The target is a filamentous hemagglutinin family N-terminal domain-containing protein from Actinomycetes, possibly a single domain of it.

Target sequence: MFAPVDSAFAKIDAATIEKLKTDDALLTKILTYHVVPGQISPDKIAGDQKSVQTGTVKVTGSGNVIKVNDANVICGGVKTANATVYLIDSVLMPA

Starting antibody Fv, numbered sequentially along each chain: VH: EVQLVESGGGLVQPGGSLRLSCAASGYTGGIYKMNWVRQAPGKGLEWMGWINPILGLTIYADSVKGRFTFSLDTSKSTAYLQMNSLRAEDTAVYYCARRDIIRRPAYWGQGTLVTVSS VL: DIQMTQSPSSLSASVGDRVTITCKASQNISNWLAWYQQKPGKAPKALIYSASSLQSGVPYRFSGSGSGTDFTLTISSLQPEDFATYYCQQIRYSPYTFGQGTKVEIK

Predicted complex (target, then binder):
């Protein structure tokens, strides 16, 4: 799962934020684009990953320099009971 | 399964403040919205708004906007409802309700009673 | 805001009857509709999500149908434990409005 940090939301314009709050179908599309099925460790996350939304996210780089599409991974591979969480500095938008 | 338990309800004077908690157990991960819903005695259900843990977005119904604040502590799997400037018409049973985005099932807590009276 | 109108407001039926409750939305909400059951003094219980999908643990006598603006909850054979108030809720557009409720009484 790719989780945007609070500062990532400051990059989204006010009109888009308002639409995300009021249109649940758009919100669902954006949220599910942040989720890749399975628990994928940092050593296996690179490459094209198919999101739950069905769109592809492109994970590039390795080690301490990983990107998801154009977003930087700030803190990655945090394992929880249900997910491996990657913190990102921008919100992922499906094409 | 998700289990939700509300707490923090009680008697409060008009103009007062109260914080409700909604503790989640069982499956607490995934993509969801935590909704708050209230029901005045003998009345129907009123949606109050939701908070989402991934984007941190919140939305409030007009009846509570500016007075009530939602928050989440994901490390404790707990949602909070801060209620300020309480009025007699805020007297209700308060529920939290989790709705999973991917599968859209809903899970309800048992509710907690808030009574606003002198 | 989307208005959700339930019909009827109340009904009386016998055990074994087929019961139909309708919910009309003032705007197209696709299939973004849920049905809940609430017994007196208890929390609501989810019955149906996505207009027609049965929540886990709900008896098969409950079914939902509809899309767009017109939705139906059906109880194929009413049981004594089905005495309750039923609510629809749209979750397509904020605010996520509820219908006013339908009270089902057993004769």
């Amino acid at each position: 799962m790719f989780a945007p940090v609070d500062s990532a939301f400051a990059k989204i314009d006010a009109a888009t934020i308002e639409k995300l709050k009021t249109d649940d179908a758009l919100l669902t599309k954006i949220l599910t684009y942040h989720v890749v099925p399975g628990q994928i460790s940092p050593d296996k996350i690179a490459g094209d990953q198919k999101s739950v939304q069905t769109g592809t996210v492109k994970v590039t780089g390795s080690g301490n320099v990983i990107k998801v599409n154009d977003a930087n991974v700030i803190c990655g591979g945090v394992k929880t009971a249900n997910a491996t969480v990657y913190l990102i500095d921008s919100v992922l938008m499906p094409a | 399964e998700v289990q939700l338990v509300e707490s923090g309800g009680g008697l409060v004077q008009p103009g007062g403040s109260l914080r409700l908690s909604c503790a989640a157990s069982g499956y607490t991960g995934g993509i969801y919205k935590m909704n708050w819903v209230r029901q005045a005695p003998g009345k129907g259900l009123e949606w109050m708004g939701w908070i989402n843990p991934i984007l941190g977005l919140t939305i409030y119904a007009d009846s509570v906007k500016g007075r009530f604040t939602f928050s989440l502590d994901t490390s404790k799997s707990t949602a909070y409802l801060q209620m300020n400037s309480l009025r007699a018409e805020d007297t209700a049973v308060y529920y939290c309700a989790r709705r999973d985005i991917i599968r859209r099932p809903a899970y309800w807590g048992q509710g907690t009673l808030v009574t606003v009276s002198s | 805001d989307i208005q959700m109108t339930q019909s009827p407001s109340s009904l009386s039926a016998s055990v074994g009857d087929r019961v139909t409750i309708t919910c009309k939305a003032s705007q197209n909400i696709s299939n973004w509709l849920a049905w809940y059951q609430q017994k007196p003094g208890k929390a609501p219980k989810a019955l149906i999500y996505s207009a027609s999908s049965l929540q886990s643990g709900v008896p098969y006598r409950f079914s939902g149908s509809g899309s767009g603006t017109d939705f139906t909850l059906t109880i194929s054979s009413l049981q004594p434990e089905d005495f309750a108030t039923y609510y629809c809720q749209q979750i397509r557009y904020s605010p996520y409005t509820f219908g006013q409720g339908t009270k089902v009484e057993i004769k």

All structures and binding effects described here come from prediction rather than measurement.

The first trial made the heavy-chain replacement Asn52Glu in CDR-H2, and the calculation strongly favored it. Asparagine had only grazed the target's Leu31, whereas the longer glutamate rested against it. Heavy-chain Ile54 and Leu55 also reached the target's His34, and heavy-chain Lys33 met the target's Leu27, so the gain may have come from better seating of the loops. This became the running best.

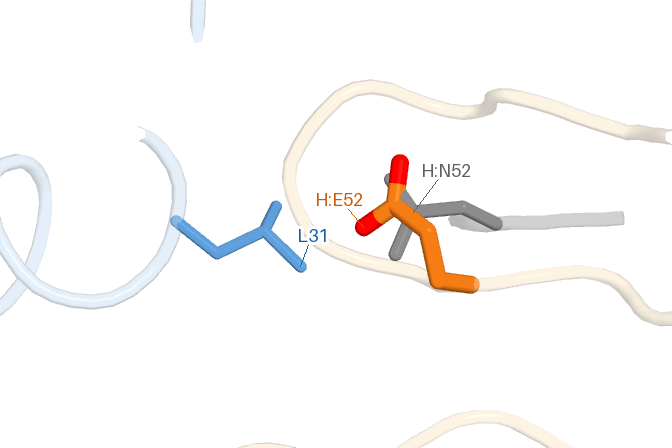
Heavy-chain Asn52Glu beside the target's Leu31, with the old side chain gray, the new one orange and target residues blue. In every panel, a dashed line is a polar contact in that particular model; the text goes by what most predictions agree on, which may be fewer bonds.

Heavy-chain Ile54Gln and Ile102Met, tried together, were far inferior by the score. Gln54 kept the target's Met1 and Leu31 but lost His34, as did heavy-chain Leu55. In CDR-H3, position 102 shifted from the target's Thr32 to Val52. A polar amide may have suited the greasy surface around position 54 poorly, though the two effects could not be separated.

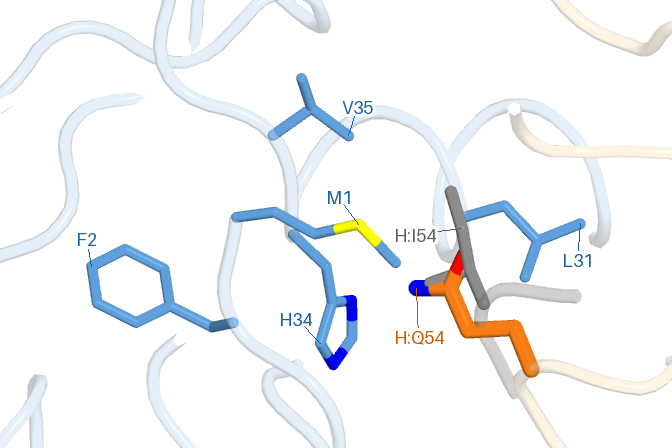
Heavy-chain Ile54Gln with the target's Met1, Leu31 and His34.

Trial 3 combined heavy-chain Gly29Tyr, Ile31Leu and Leu55Gly, and was expected to give a much weaker binder. No reliable binding arrangement emerged. Leu55 had covered the target's Pro4, Phe9, Leu31 and His34, so removing its side chain was a plausible cause, though the CDR-H1 replacements may have contributed.

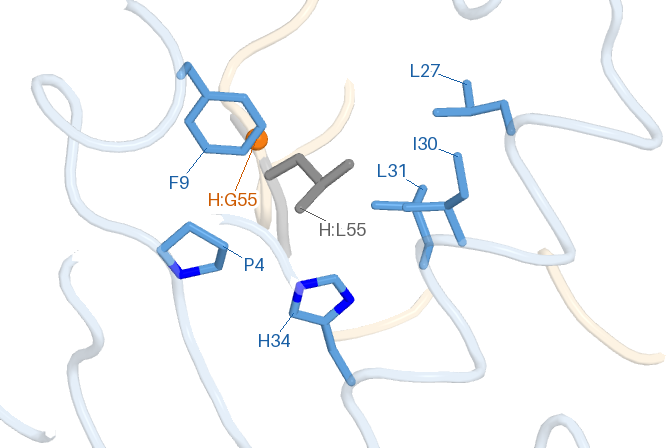
Heavy-chain Leu55Gly with the target's Pro4, Phe9, Leu31 and His34.

Next came heavy-chain Ile31Val and Ile54Phe with light-chain Ile91Asp, a set predicted to destabilize the complex. Phe54 added the target's Ala3 and Pro4, but Val31 traded the target's Thr32, Val35 and Val52 for Leu31, and heavy-chain Leu55 slipped off Pro4 and His34. Light-chain position 91 stayed at the fringe of the target's Asp24, where a second negative charge may have been unwelcome.

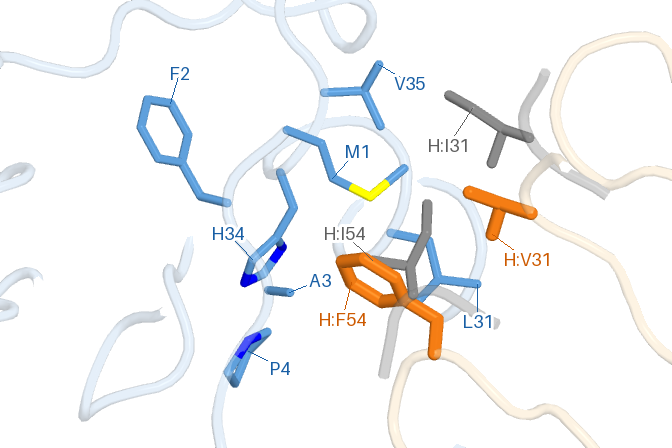
Heavy-chain Ile54Phe and Ile31Val with the target's Met1, Pro4, Leu31 and Val35.

The calculation heavily disfavored heavy-chain Thr28Asp and Leu55Pro combined with light-chain Ser94Thr, and could not place the antibody with confidence. Proline shortens the reach of position 55 and restricts its backbone, while Ser94 had hydrogen-bonded to the backbone of the target's Lys21 and Thr22. Either change could have hurt. Thr28 had hardly engaged the target.

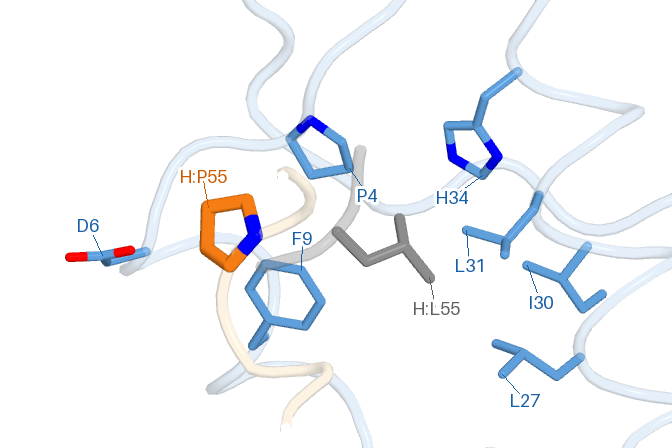
Heavy-chain Leu55Pro, laid onto the earlier design's pose, with the target's Pro4, Phe9 and Leu31.

On its own, heavy-chain Leu57Lys was predicted to be very harmful. Leucine had lain against the target's Lys21, and the variant had no dependable docked structure. A positive charge beside that lysine, among hydrophobic neighbors, was probably a poor match.

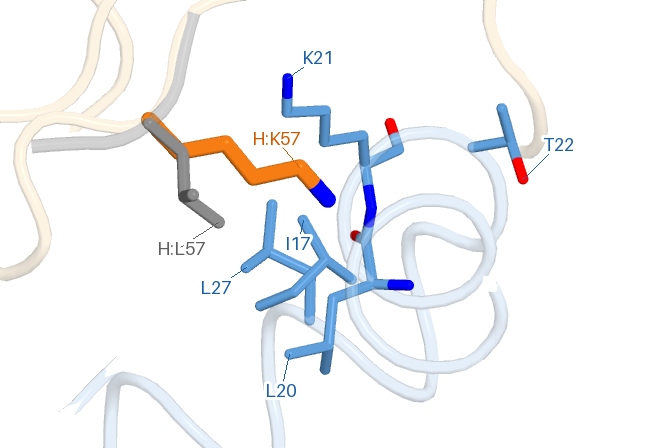
Heavy-chain Leu57Lys, laid onto the earlier design's pose, with the target's Leu20, Lys21 and Leu27.

Trial 7 paired heavy-chain Ile54Trp with Leu57Trp and left the score about level. Trp54 gained the target's Ala3 and Pro4 while losing His34, and Trp57 spread from the target's Lys21 onto Phe9, Ile17 and Leu20. Meanwhile, heavy-chain Ile31 let go of the target's Thr32 and Val35. There was apparently room for large rings, but gains and losses may have canceled. The running best remained the Asn52Glu design.

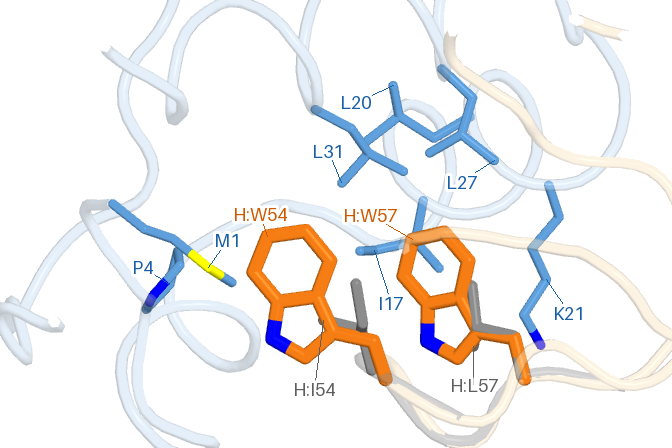
Heavy-chain Ile54Trp and Leu57Trp, with the old binder laid onto the new pose, near the target's Met1, Pro4, Ile17 and Lys21.

Light-chain Arg92Leu, in CDR-L3, was inferior by the score. Leucine preserved the backbone hydrogen bond to the target's Asp24 and touched Ala25, but gave up arginine's salt bridge with Asp23. A little hydrophobic contact seemed a poor exchange for that charge pair.

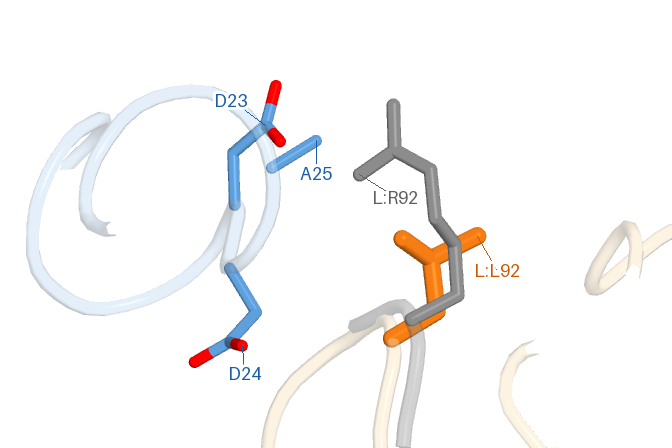
Light-chain Arg92Leu with the target's Asp23, Asp24 and Ala25.

Heavy-chain Ile101Ala was predicted to be essentially harmless, though no improvement. Isoleucine had leaned on the target's Thr28 and Leu31, while alanine only brushed Thr28. This CDR-H3 contact apparently contributed little.

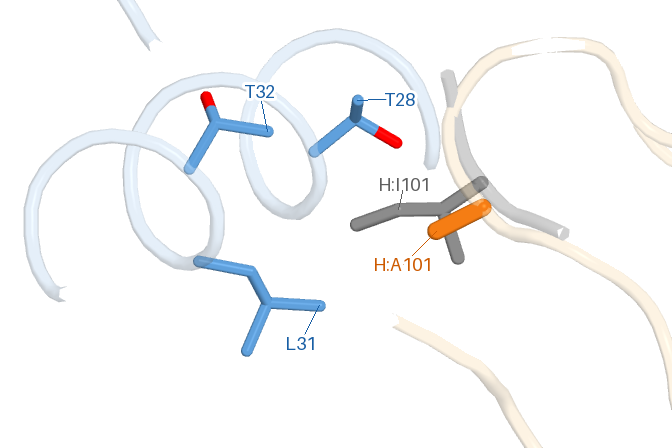
Heavy-chain Ile101Ala with the target's Thr28 and Leu31.

Trial 10 tested heavy-chain Ile31Val alone, and the calculation disfavored it. The shorter side chain held the target's Thr32 and Val35 and picked up Leu31, but no longer reached Val52. In this setting, isoleucine's extra carbon may have filled the space better.

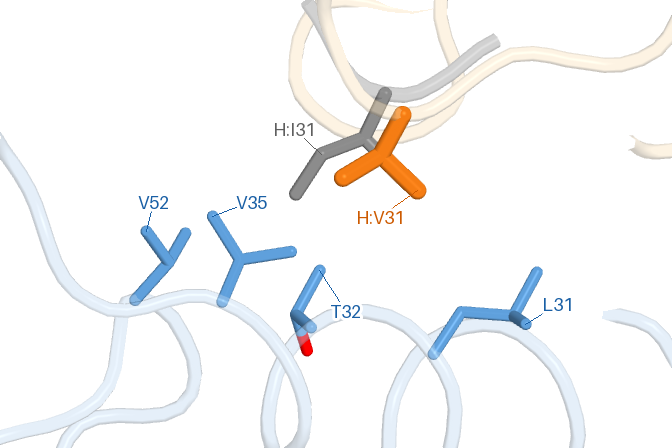
Heavy-chain Ile31Val with the target's Leu31, Thr32, Val35 and Val52.

Together, heavy-chain Gly30Leu, Ile54Phe and Leu55Phe were predicted to stabilize the complex. Leu30 reached the target's Met1, where glycine had made no lasting contact, and Phe54 extended onto Ala3 and Pro4. Phe55 retained the target's Pro4, Phe9 and Leu31, lost His34, and added Leu27, Ile30 and Val91. Broader hydrophobic coverage probably outweighed the losses, which included heavy-chain Glu52's contact with the target's Leu31. All three replacements entered the running best.

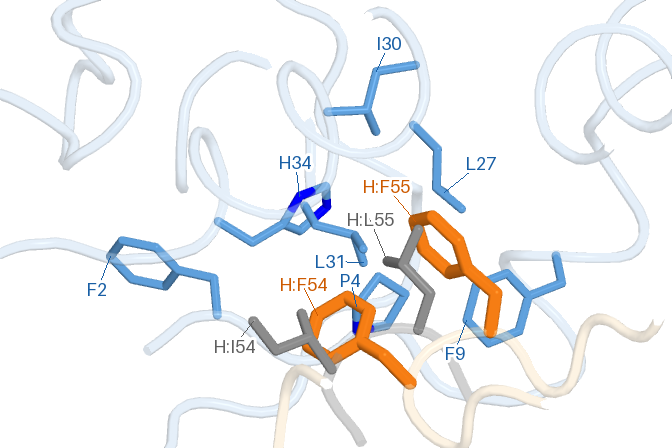
Heavy-chain Leu55Phe and Ile54Phe with the target's Pro4, Phe9, Leu27, Ile30 and Leu31.

Adding heavy-chain Leu57Phe produced a design that was superior by the score. Where leucine had met only the target's Lys21, the ring also lay against Phe9, Leu20 and Leu27. Heavy-chain Phe55 regained the target's His34, although a few neighboring contacts fell away. An uncharged, flat ring seemed well suited to this hydrophobic patch and the lysine's carbon chain, and Phe57 was carried forward.

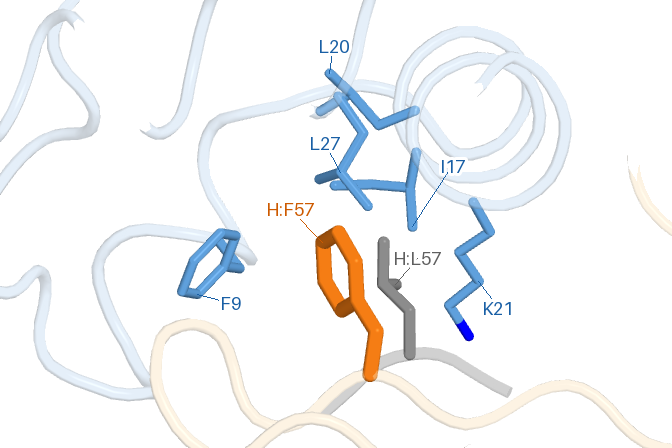
Heavy-chain Leu57Phe with the target's Phe9, Leu20, Lys21 and Leu27.

In trial 13, heavy-chain Lys33Leu made little difference to the score. The salt bridge with the target's Asp24 disappeared, leaving only glancing contact with Asp24 and Leu27. Unlike the charge pair at light-chain position 92, this one seemed dispensable, and the contacts did not reveal why. The running best kept its lysine.

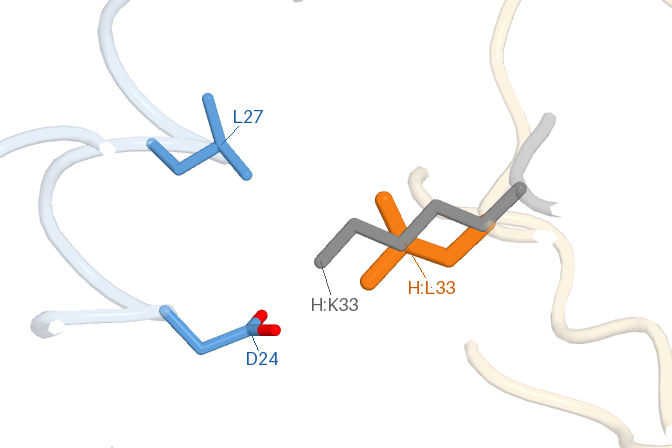
Heavy-chain Lys33Leu with the target's Asp24 and Leu27.

Heavy-chain Phe57Ile was expected to make a far weaker binder. Isoleucine lost the target's Phe9 and merely skimmed Leu20, Lys21 and Leu27. Heavy-chain Trp50 also came off the target's Lys21, and heavy-chain Phe55 off Pro4 and His34. Hydrophobicity alone appeared insufficient here without the ring's reach and shape.

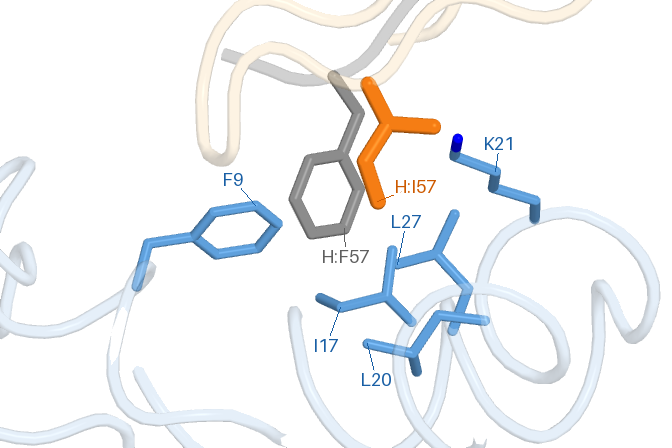
Heavy-chain Phe57Ile with the target's Phe9, Leu20, Lys21 and Leu27.

With light-chain Ser94Leu, the complex was predicted to be greatly destabilized. Side-chain contact with the target's Thr22 took the place of a backbone-to-backbone hydrogen bond. Heavy-chain Trp50 and Phe55 lost contacts too, suggesting that the added bulk shifted the antibody away from a close fit.

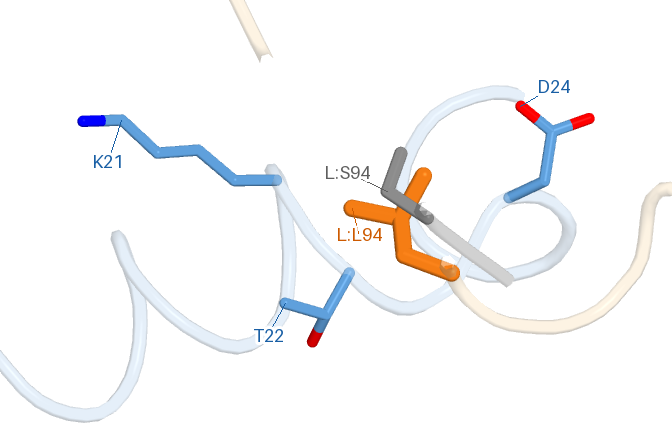
Light-chain Ser94Leu with the target's Lys21, Thr22 and Asp24.

Trial 16 restored a starting residue through heavy-chain Phe55Leu, which the calculation strongly disfavored. Leucine held the target's Pro4, Phe9 and Leu31 but missed Leu27, Ile30 and His34. This single reversal showed that Phe55 mattered to the prediction in its own right, probably by filling the hydrophobic site more completely.

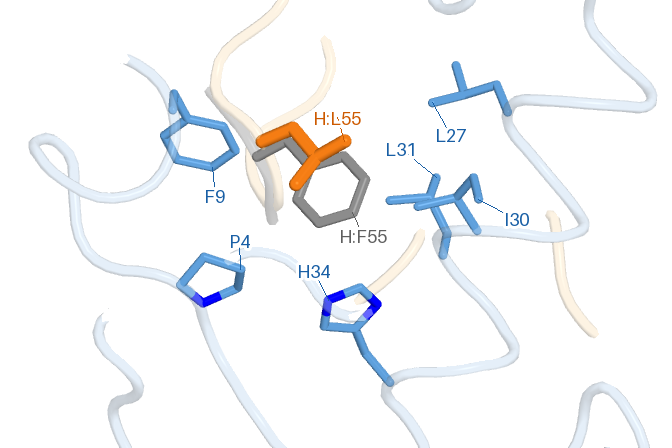
Heavy-chain Phe55Leu with the target's Phe9, Leu27, Ile30 and His34.

Heavy-chain Ile31Val with Ala106Trp was predicted to be helpful, and both replacements joined the running best. Position 31 kept the target's Leu31 and exchanged Val35 for Met1, while CDR-H3 position 106 had no persistent target contact before or after. The contacts did not explain the gain. Since valine alone had been disfavored earlier, its new neighbors may have changed its effect, or the tryptophan may have acted indirectly.

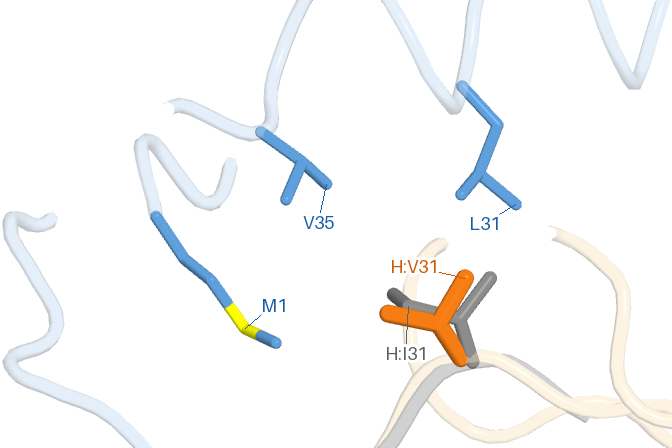
Heavy-chain Ile31Val with the target's Met1, Leu31 and Val35.

That design was the best overall, far superior to the start by the score and with a confidently modelled interface. It carried heavy-chain Gly30Leu, Ile31Val, Asn52Glu, Ile54Phe, Leu55Phe, Leu57Phe and Ala106Trp, with the light chain unchanged.

Final sequence: VH: EVQLVESGGGLVQPGGSLRLSCAASGYTGLVYKMNWVRQAPGKGLEWMGWIEPFFGFTIYADSVKGRFTFSLDTSKSTAYLQMNSLRAEDTAVYYCARRDIIRRPWYWGQGTLVTVSS VL: DIQMTQSPSSLSASVGDRVTITCKASQNISNWLAWYQQKPGKAPKALIYSASSLQSGVPYRFSGSGSGTDFTLTISSLQPEDFATYYCQQIRYSPYTFGQGTKVEIK

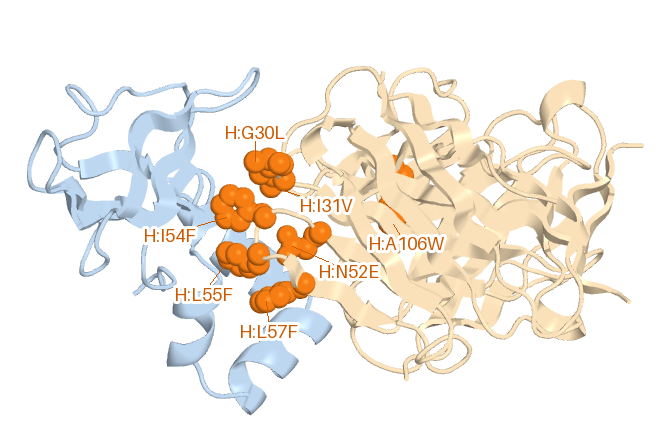
The whole final complex, with the target pale blue, the binder pale orange and side chains that differ from the start as orange spheres.

Against this target, the predictions favor an aromatic CDR-H2 covering the hydrophobic surface around the target's Phe9, Leu20, Leu27, Ile30 and Leu31. Phenylalanine at heavy-chain positions 55 and 57 has the clearest support, along with glutamate over asparagine at 52. Heavy-chain Leu30 and Phe54 cover the target's Met1, but were favored only in combination, as were Val31 and Trp106. Heavy-chain Lys33 and Ile101 appear more forgiving.

At the target's polar Thr22 to Asp24 stretch, the predictions favor light-chain Arg92 to pair with Asp23, and a small serine at light-chain 94 to preserve the backbone hydrogen bond. They argue against leucine at either position, against lysine or isoleucine at heavy-chain 57, and against shrinking the side chain at heavy-chain 55.